User: The target is elongation factor 1-beta from candidate division MSBL1.

Target sequence: MSEVAVTLQIMPDGTEIDLDKLEEKVKKAIEVESLKREPVAFGLESLRVITVIPDASGGTDKIEEKILAIDGVQNVKVTDVRRLL

Starting minibinder: SPVTEELIDYAYQAVVNGVRKGRDPSKAQQALIEMFKAAGDIDVSYLRSKYEKLKAIPGIDAEFLQELEAAIREAEARQ

Co-folded model of the target and the binder:
Amino acid sequence: MSEVAVTLQIMPDGTEIDLDKLEEKVKKAIEVESLKREPVAFGLESLRVITVIPDASGGTDKIEEKILAIDGVQNVKVTDVRRLL
Amino acid sequence: SPVTEELIDYAYQAVVNGVRKGRDPSKAQQALIEMFKAAGDIDVSYLRSKYEKLKAIPGIDAEFLQELEAAIREAEARQ
């Protein structure tokens, strides 16, 4: 069965957002294989998250919708999609 | 370090959200000022449109607006 590793960049709603709590909310919303804080630019930070979904799921829209529904998330962007063997 | 409209849009919205939700927007404000100063490839009319929207926000920090306008005027002088 083919799985897909999806890498997300999650932009917090502002610099004052508690990233520890935001990470917890993300882990409750989706299955997280990897989660790291990532500098963006000019002192801003984002979360880089890797999740694994079935290849047959037909895209990343549902994951993106779940993330966007989290209080404290401004934006989510899929930055990589890789098929796993 | 290329500043893009997407990055400016993000910092702009972080300032707006911070002000509207009663949060401290100062770090997002500083990031936006630095982006305006480094935005050599961005159309000045785009920068000015964001400035005008921020200026219209009740209670927006006047010193922040002054820094943004100064950066825009420097960009206008180069173009």

All structures and binding effects here are computed, not measured.

Binder Ala14, in helix 1, grazes the target's Asp13, Gly14 and Gln74. Would you expect A14K to destabilise the complex?

Reply: Yes, it is predicted to be greatly destabilised. The mutant has no reliable pose, so its contacts are unknown. This tight spot may tolerate a charge poorly, even near Asp13.

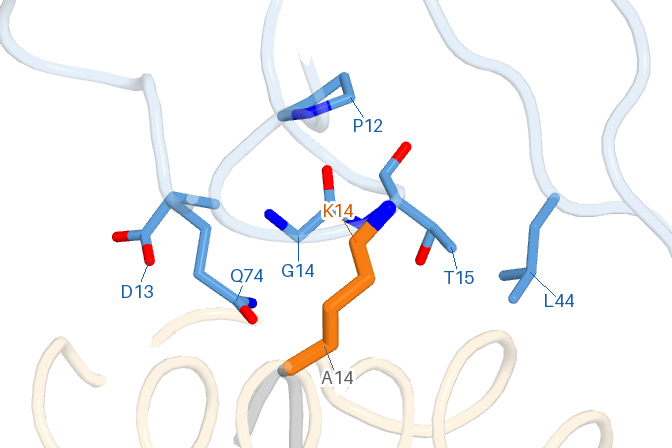
A14K laid onto the starting pose near target Asp13, Gly14 and Gln74, with the old side chain gray, the new one orange and target residues blue. These views use one predicted model apiece and draw its polar contacts as dashes; the text counts only contacts that most of the models share.

User: Binder Tyr10, in helix 1, lies against target Met11, Leu44 and Gln74 and hydrogen-bonds to Pro12's backbone. How does Y10H rank against the running best?

Reply: They look equivalent in the predictions, so Tyr10 stays. Histidine loses Leu44 but keeps the other contacts and adds hydrogen bonds to Gln74, which may compensate.

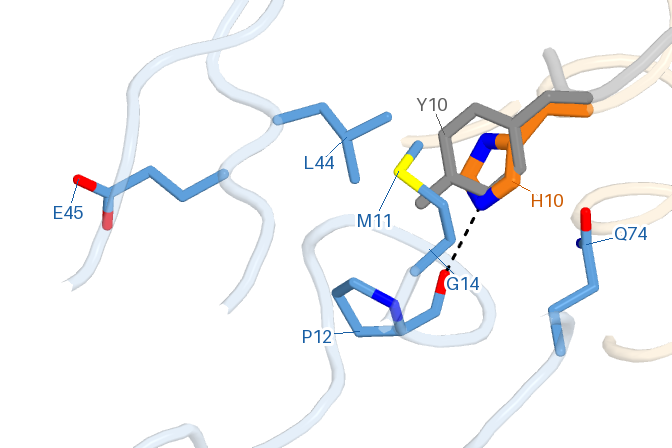
Y10H with target Met11, Pro12, Leu44 and Gln74.

User: Binder Lys27, in helix 2, rests on target Thr15. What does K27Y do to binding?

Reply: Decline, as predicted. Tyrosine touches target Gly43 as well as Thr15, so the contacts don't explain the loss.

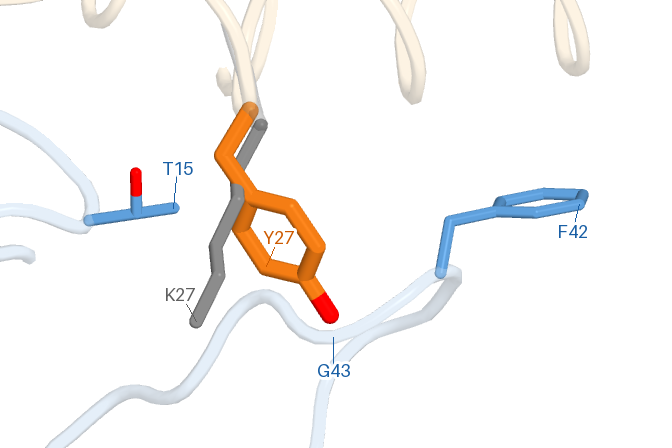
K27Y with target Thr15 and Gly43.

User: Binder Glu6, in helix 1, forms a salt bridge with target Lys77. Does E6L tighten or loosen the modelled complex?

Reply: It loosens it, and the resulting pose is uncertain. Leucine cannot pair with lysine's positive charge, which is the likely cost.

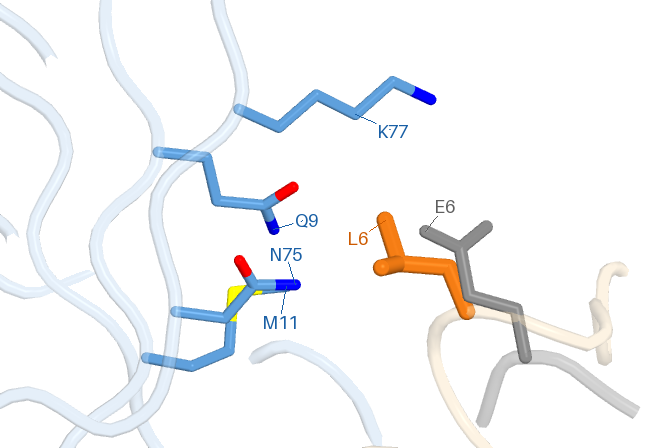
E6L with target Met11, Asn75 and Lys77.

User: Would you expect E6T, replacing that same salt-bridging glutamate, to destabilise the complex?

Reply: Yes, it is likely destabilised. Threonine makes no lasting target contact, and binder Tyr10 loses its bond to target Pro12. With both neutral replacements faring worse, the negative charge probably matters.

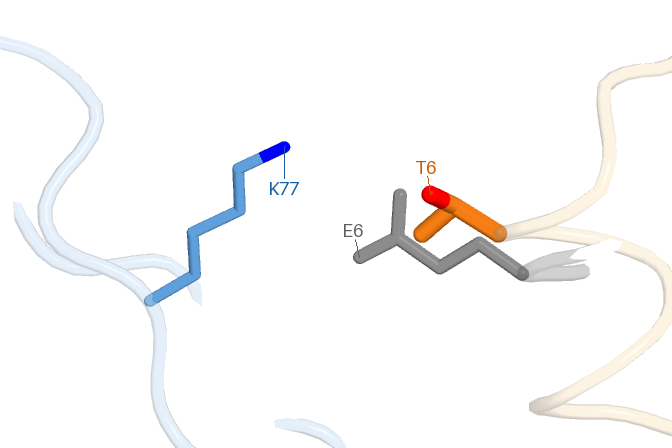
E6T with target Lys77.

User: Binder Ala70, in helix 4, has no steady contact with the target. Which binds more strongly, A70R or the running best?

Reply: Neither, by prediction, and Ala70 stays. Arginine also makes no steady contact, presumably being too far away.

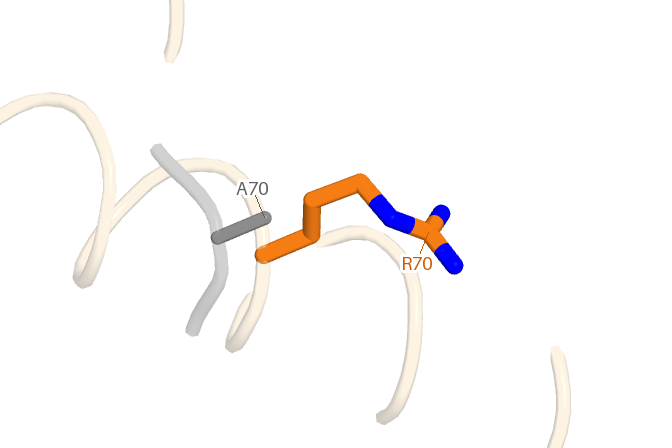
A70R, with no target residue close enough to draw.

User: Binder Glu34, in helix 2, leans on target Phe42. Describe the binding consequence of E34V.

Reply: Decline, in the model. Valine still meets Phe42, so the contacts give no clear reason. Its branching near the backbone may suit the helix less well.

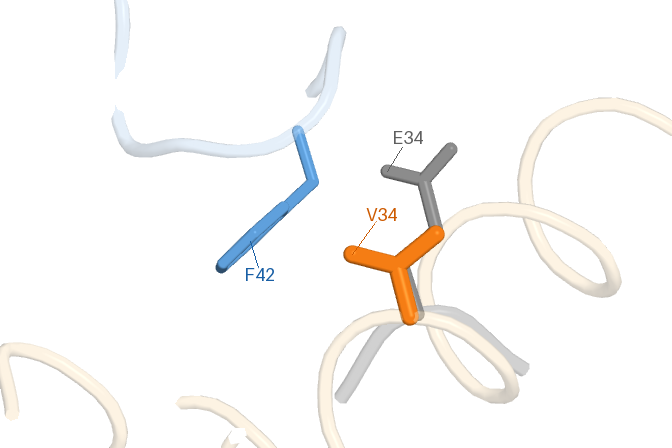
E34V with target Phe42.

User: Binder Pro25, in the loop before helix 2, makes no lasting target contact. Does P25S tighten or loosen the modelled complex?

Reply: It tightens it greatly, and this mutant becomes the running best. Serine only brushes target Glu16, but binder Tyr10 gains contact with Pro12 and a backbone hydrogen bond to Gln74, while binder Arg23 settles against Asp13. Removing the rigid proline may let the binder seat better.

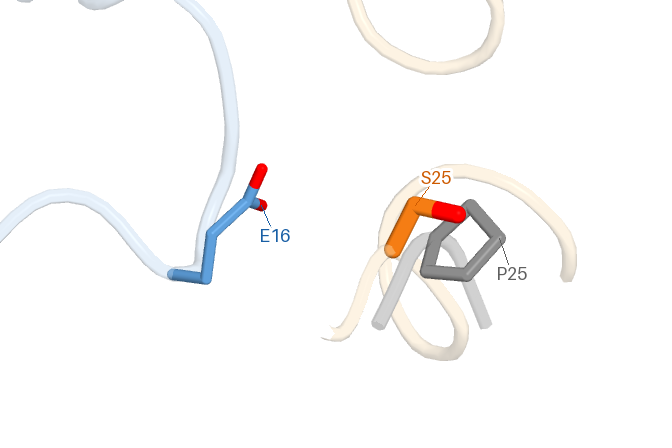
P25S with target Glu16.

User: Binder Ile72, in helix 4, sits away from the target. Would you expect I72V to destabilise the complex?

Reply: Yes, that is the prediction. Valine makes no contact either, but binder Arg23 loses its salt bridge to target Glu16, and binder Asp24 approaches that like charge. The smaller side chain might disturb the binder's own packing, though that is uncertain.

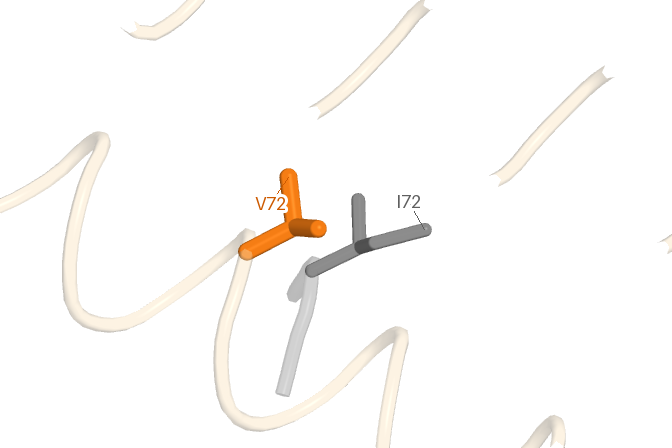
I72V, with no target residue near enough to show.

User: With Ser25 in place, binder Lys27 still rests on target Thr15. How does K27Y rank against the running best now?

Reply: The running best is predicted to bind far more strongly. Tyrosine keeps the Thr15 contact, again leaving the loss unexplained. Lysine's flexibility or charge may suit this site better than a stiff ring.

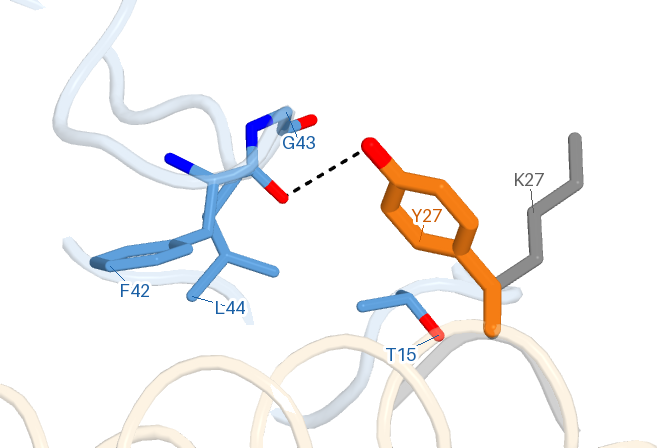
K27Y with target Thr15, Phe42, Gly43 and Leu44.

User: Binder Arg23, in the loop, forms salt bridges with target Asp13 and Glu16, hydrogen-bonds to Asp13's backbone and touches Ile17. What does R23Y do to binding?

Reply: Decline, as computed. Tyrosine keeps only Ile17, and binder Tyr10 lets go of target Pro12. This acidic target loop probably prefers a positive partner.

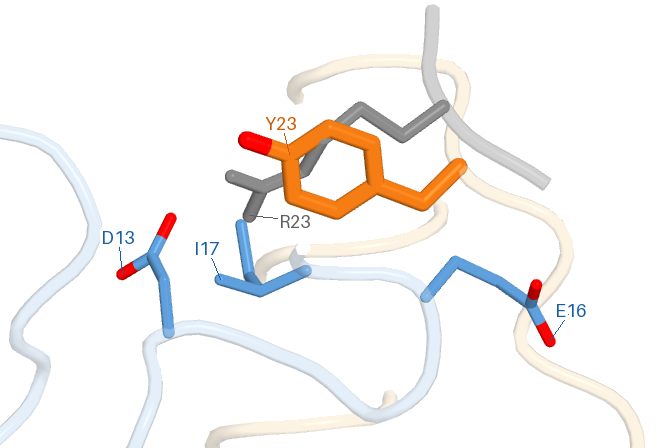
R23Y with target Asp13, Glu16 and Ile17.

User: Binder Ala38, in helix 2, just reaches target Phe42. Does A38I tighten or loosen the modelled complex?

Reply: It loosens it greatly. Isoleucine does press against Phe42, but its bulk may crowd the ring, which other binder side chains already flank.

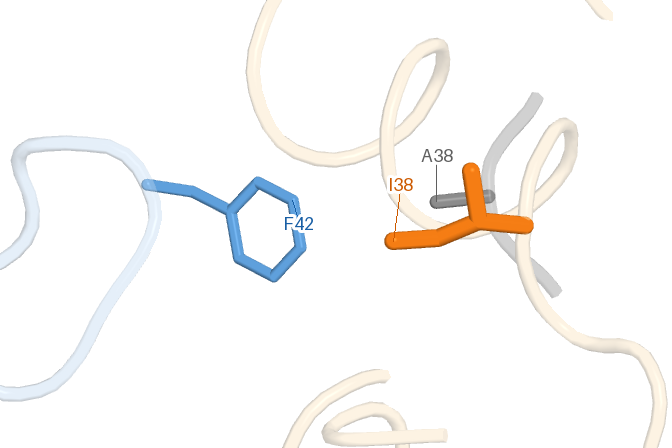
A38I with target Phe42.

User: Binder Ala14 still only skims target Asp13, Gly14 and Gln74. Would you expect A14L to destabilise the complex?

Reply: No, it is likely stabilised, and Leu14 joins Ser25 in the running best. Leucine nestles against target Asp13 and Leu44, and binder Asn17 gains hydrogen bonds to Gln74 and Asp13's backbone, although binder Leu7 and Tyr10 shed some contacts. Leucine probably fills a gap, suggesting that lysine's problem is charge more than size.

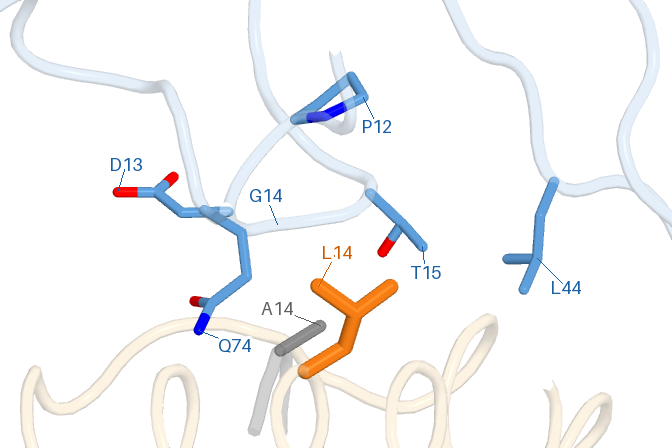
A14L with target Asp13, Gly14, Leu44 and Gln74.

User: Beside Leu14, binder Tyr10 lies against target Met11, Leu44 and Gln74 and bonds to Pro12's backbone. How does Y10H rank against this running best?

Reply: The running best is far stronger in the predictions. Histidine keeps Met11 and hydrogen-bonds to Gln74, but loses Leu44 and, this time, the Pro12 bond. Binder Asn17 also loses its bond to Asp13's backbone. The intervening edits may have seated the helix in a way that needs the longer ring.

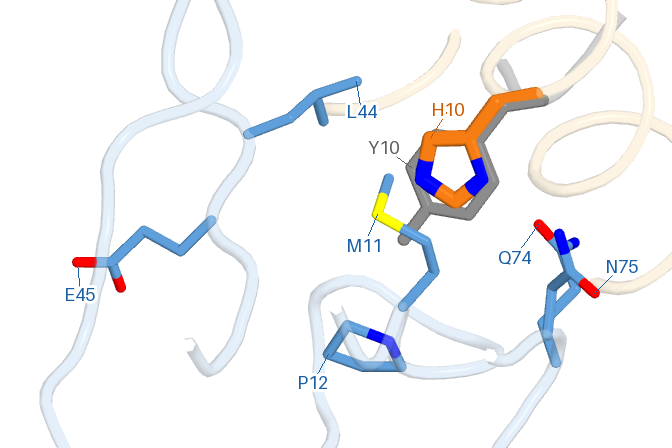
Y10H with target Met11, Pro12, Leu44 and Gln74.

User: Binder Lys55, in helix 3, has no steady target contact. Describe the binding consequence of K55A.

Reply: None, by prediction, so Lys55 stays. Alanine makes no contact either. Binder Arg23 loses target Glu16 and binder Asp24 nears it, just as with I72V, so that shift alone need not be costly.

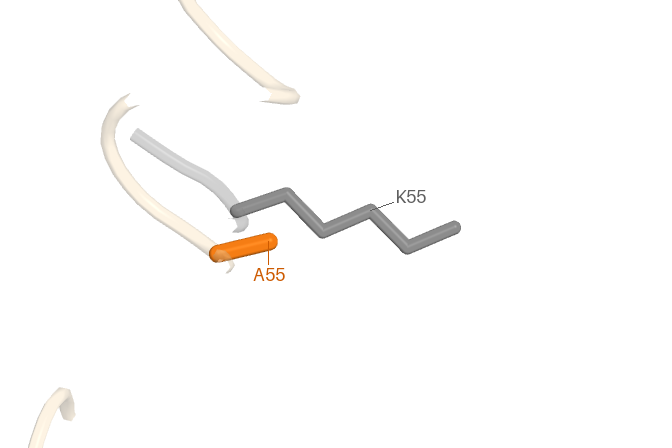
K55A, with no target residue close enough to draw.

User: Binder Gln29, in helix 2, makes no lasting target contact. Does Q29S tighten or loosen the modelled complex?

Reply: Neither; it is essentially unchanged, and Gln29 stays. Serine is also out of contact, so this position probably contributes little.

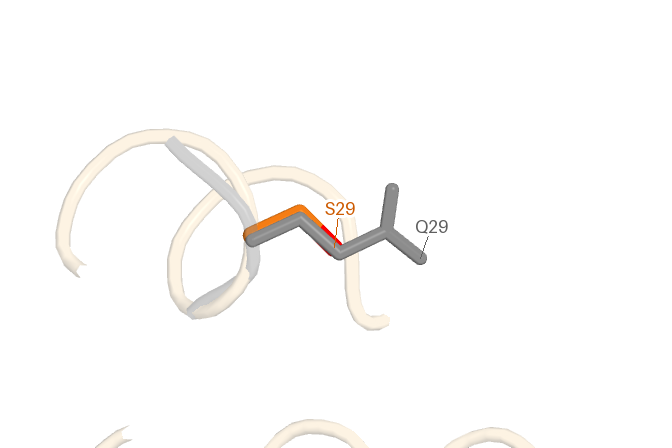
Q29S, with no target residue near enough to show.

User: Binder Met35, in helix 2, sits against target Phe42. Would you expect M35I to destabilise the complex?

Reply: No, predicted stability stays about the same, and Met35 is kept. Isoleucine also meets Phe42, while binder Leu14 gains target Gly14 and binder Lys27 bonds to Gly43's backbone. Either hydrophobic side chain seems adequate.

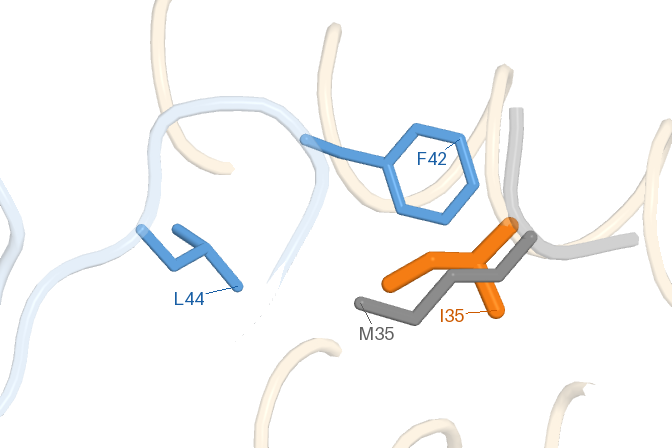
M35I with target Phe42 and Leu44.

User: Which design is best overall?

Reply: It is P25S+A14L, predicted to bind far better than the start, with a confidently modelled interface.

Its sequence: SPVTEELIDYAYQLVVNGVRKGRDSSKAQQALIEMFKAAGDIDVSYLRSKYEKLKAIPGIDAEFLQELEAAIREAEARQ

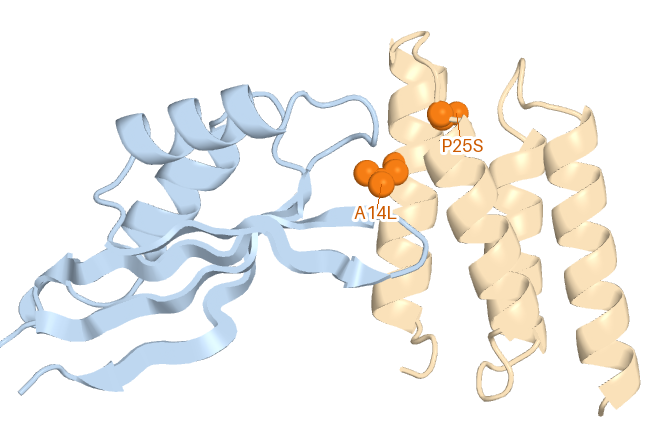
The final complex, with the target pale blue, the binder pale orange and the changed side chains Leu14 and Ser25 as orange spheres.

User: What does this target want from a binder?

Reply: The predictions favor a central patch of binder Tyr10 and Leu14. Tyrosine covers target Met11, Leu44 and Gln74 and bonds to Pro12's backbone, while leucine fills in beside Asp13 and Leu44. Binder Gln13, Asn17 and Ala31 support them, though these positions are untested.

Complementary charges flank the patch: acidic binder Glu6 faces target Lys77, and basic binder Lys21 and Arg23 face Asp13 and Glu16. Target Phe42 is held by binder Val3, Glu34 and a hydrophobic residue at 35, either methionine or isoleucine, with small Ala38 nearby. The binder's loop does better with serine than proline at 25.

On the binder, the predictions argue against lysine at 14, neutral replacements at 6, tyrosine at 23 or 27, valine at 34, extra bulk at 38, and histidine at 10 in the improved design. Away from the interface, the edits at 29, 55 and 70 change little, but Ile72 is best left unshortened.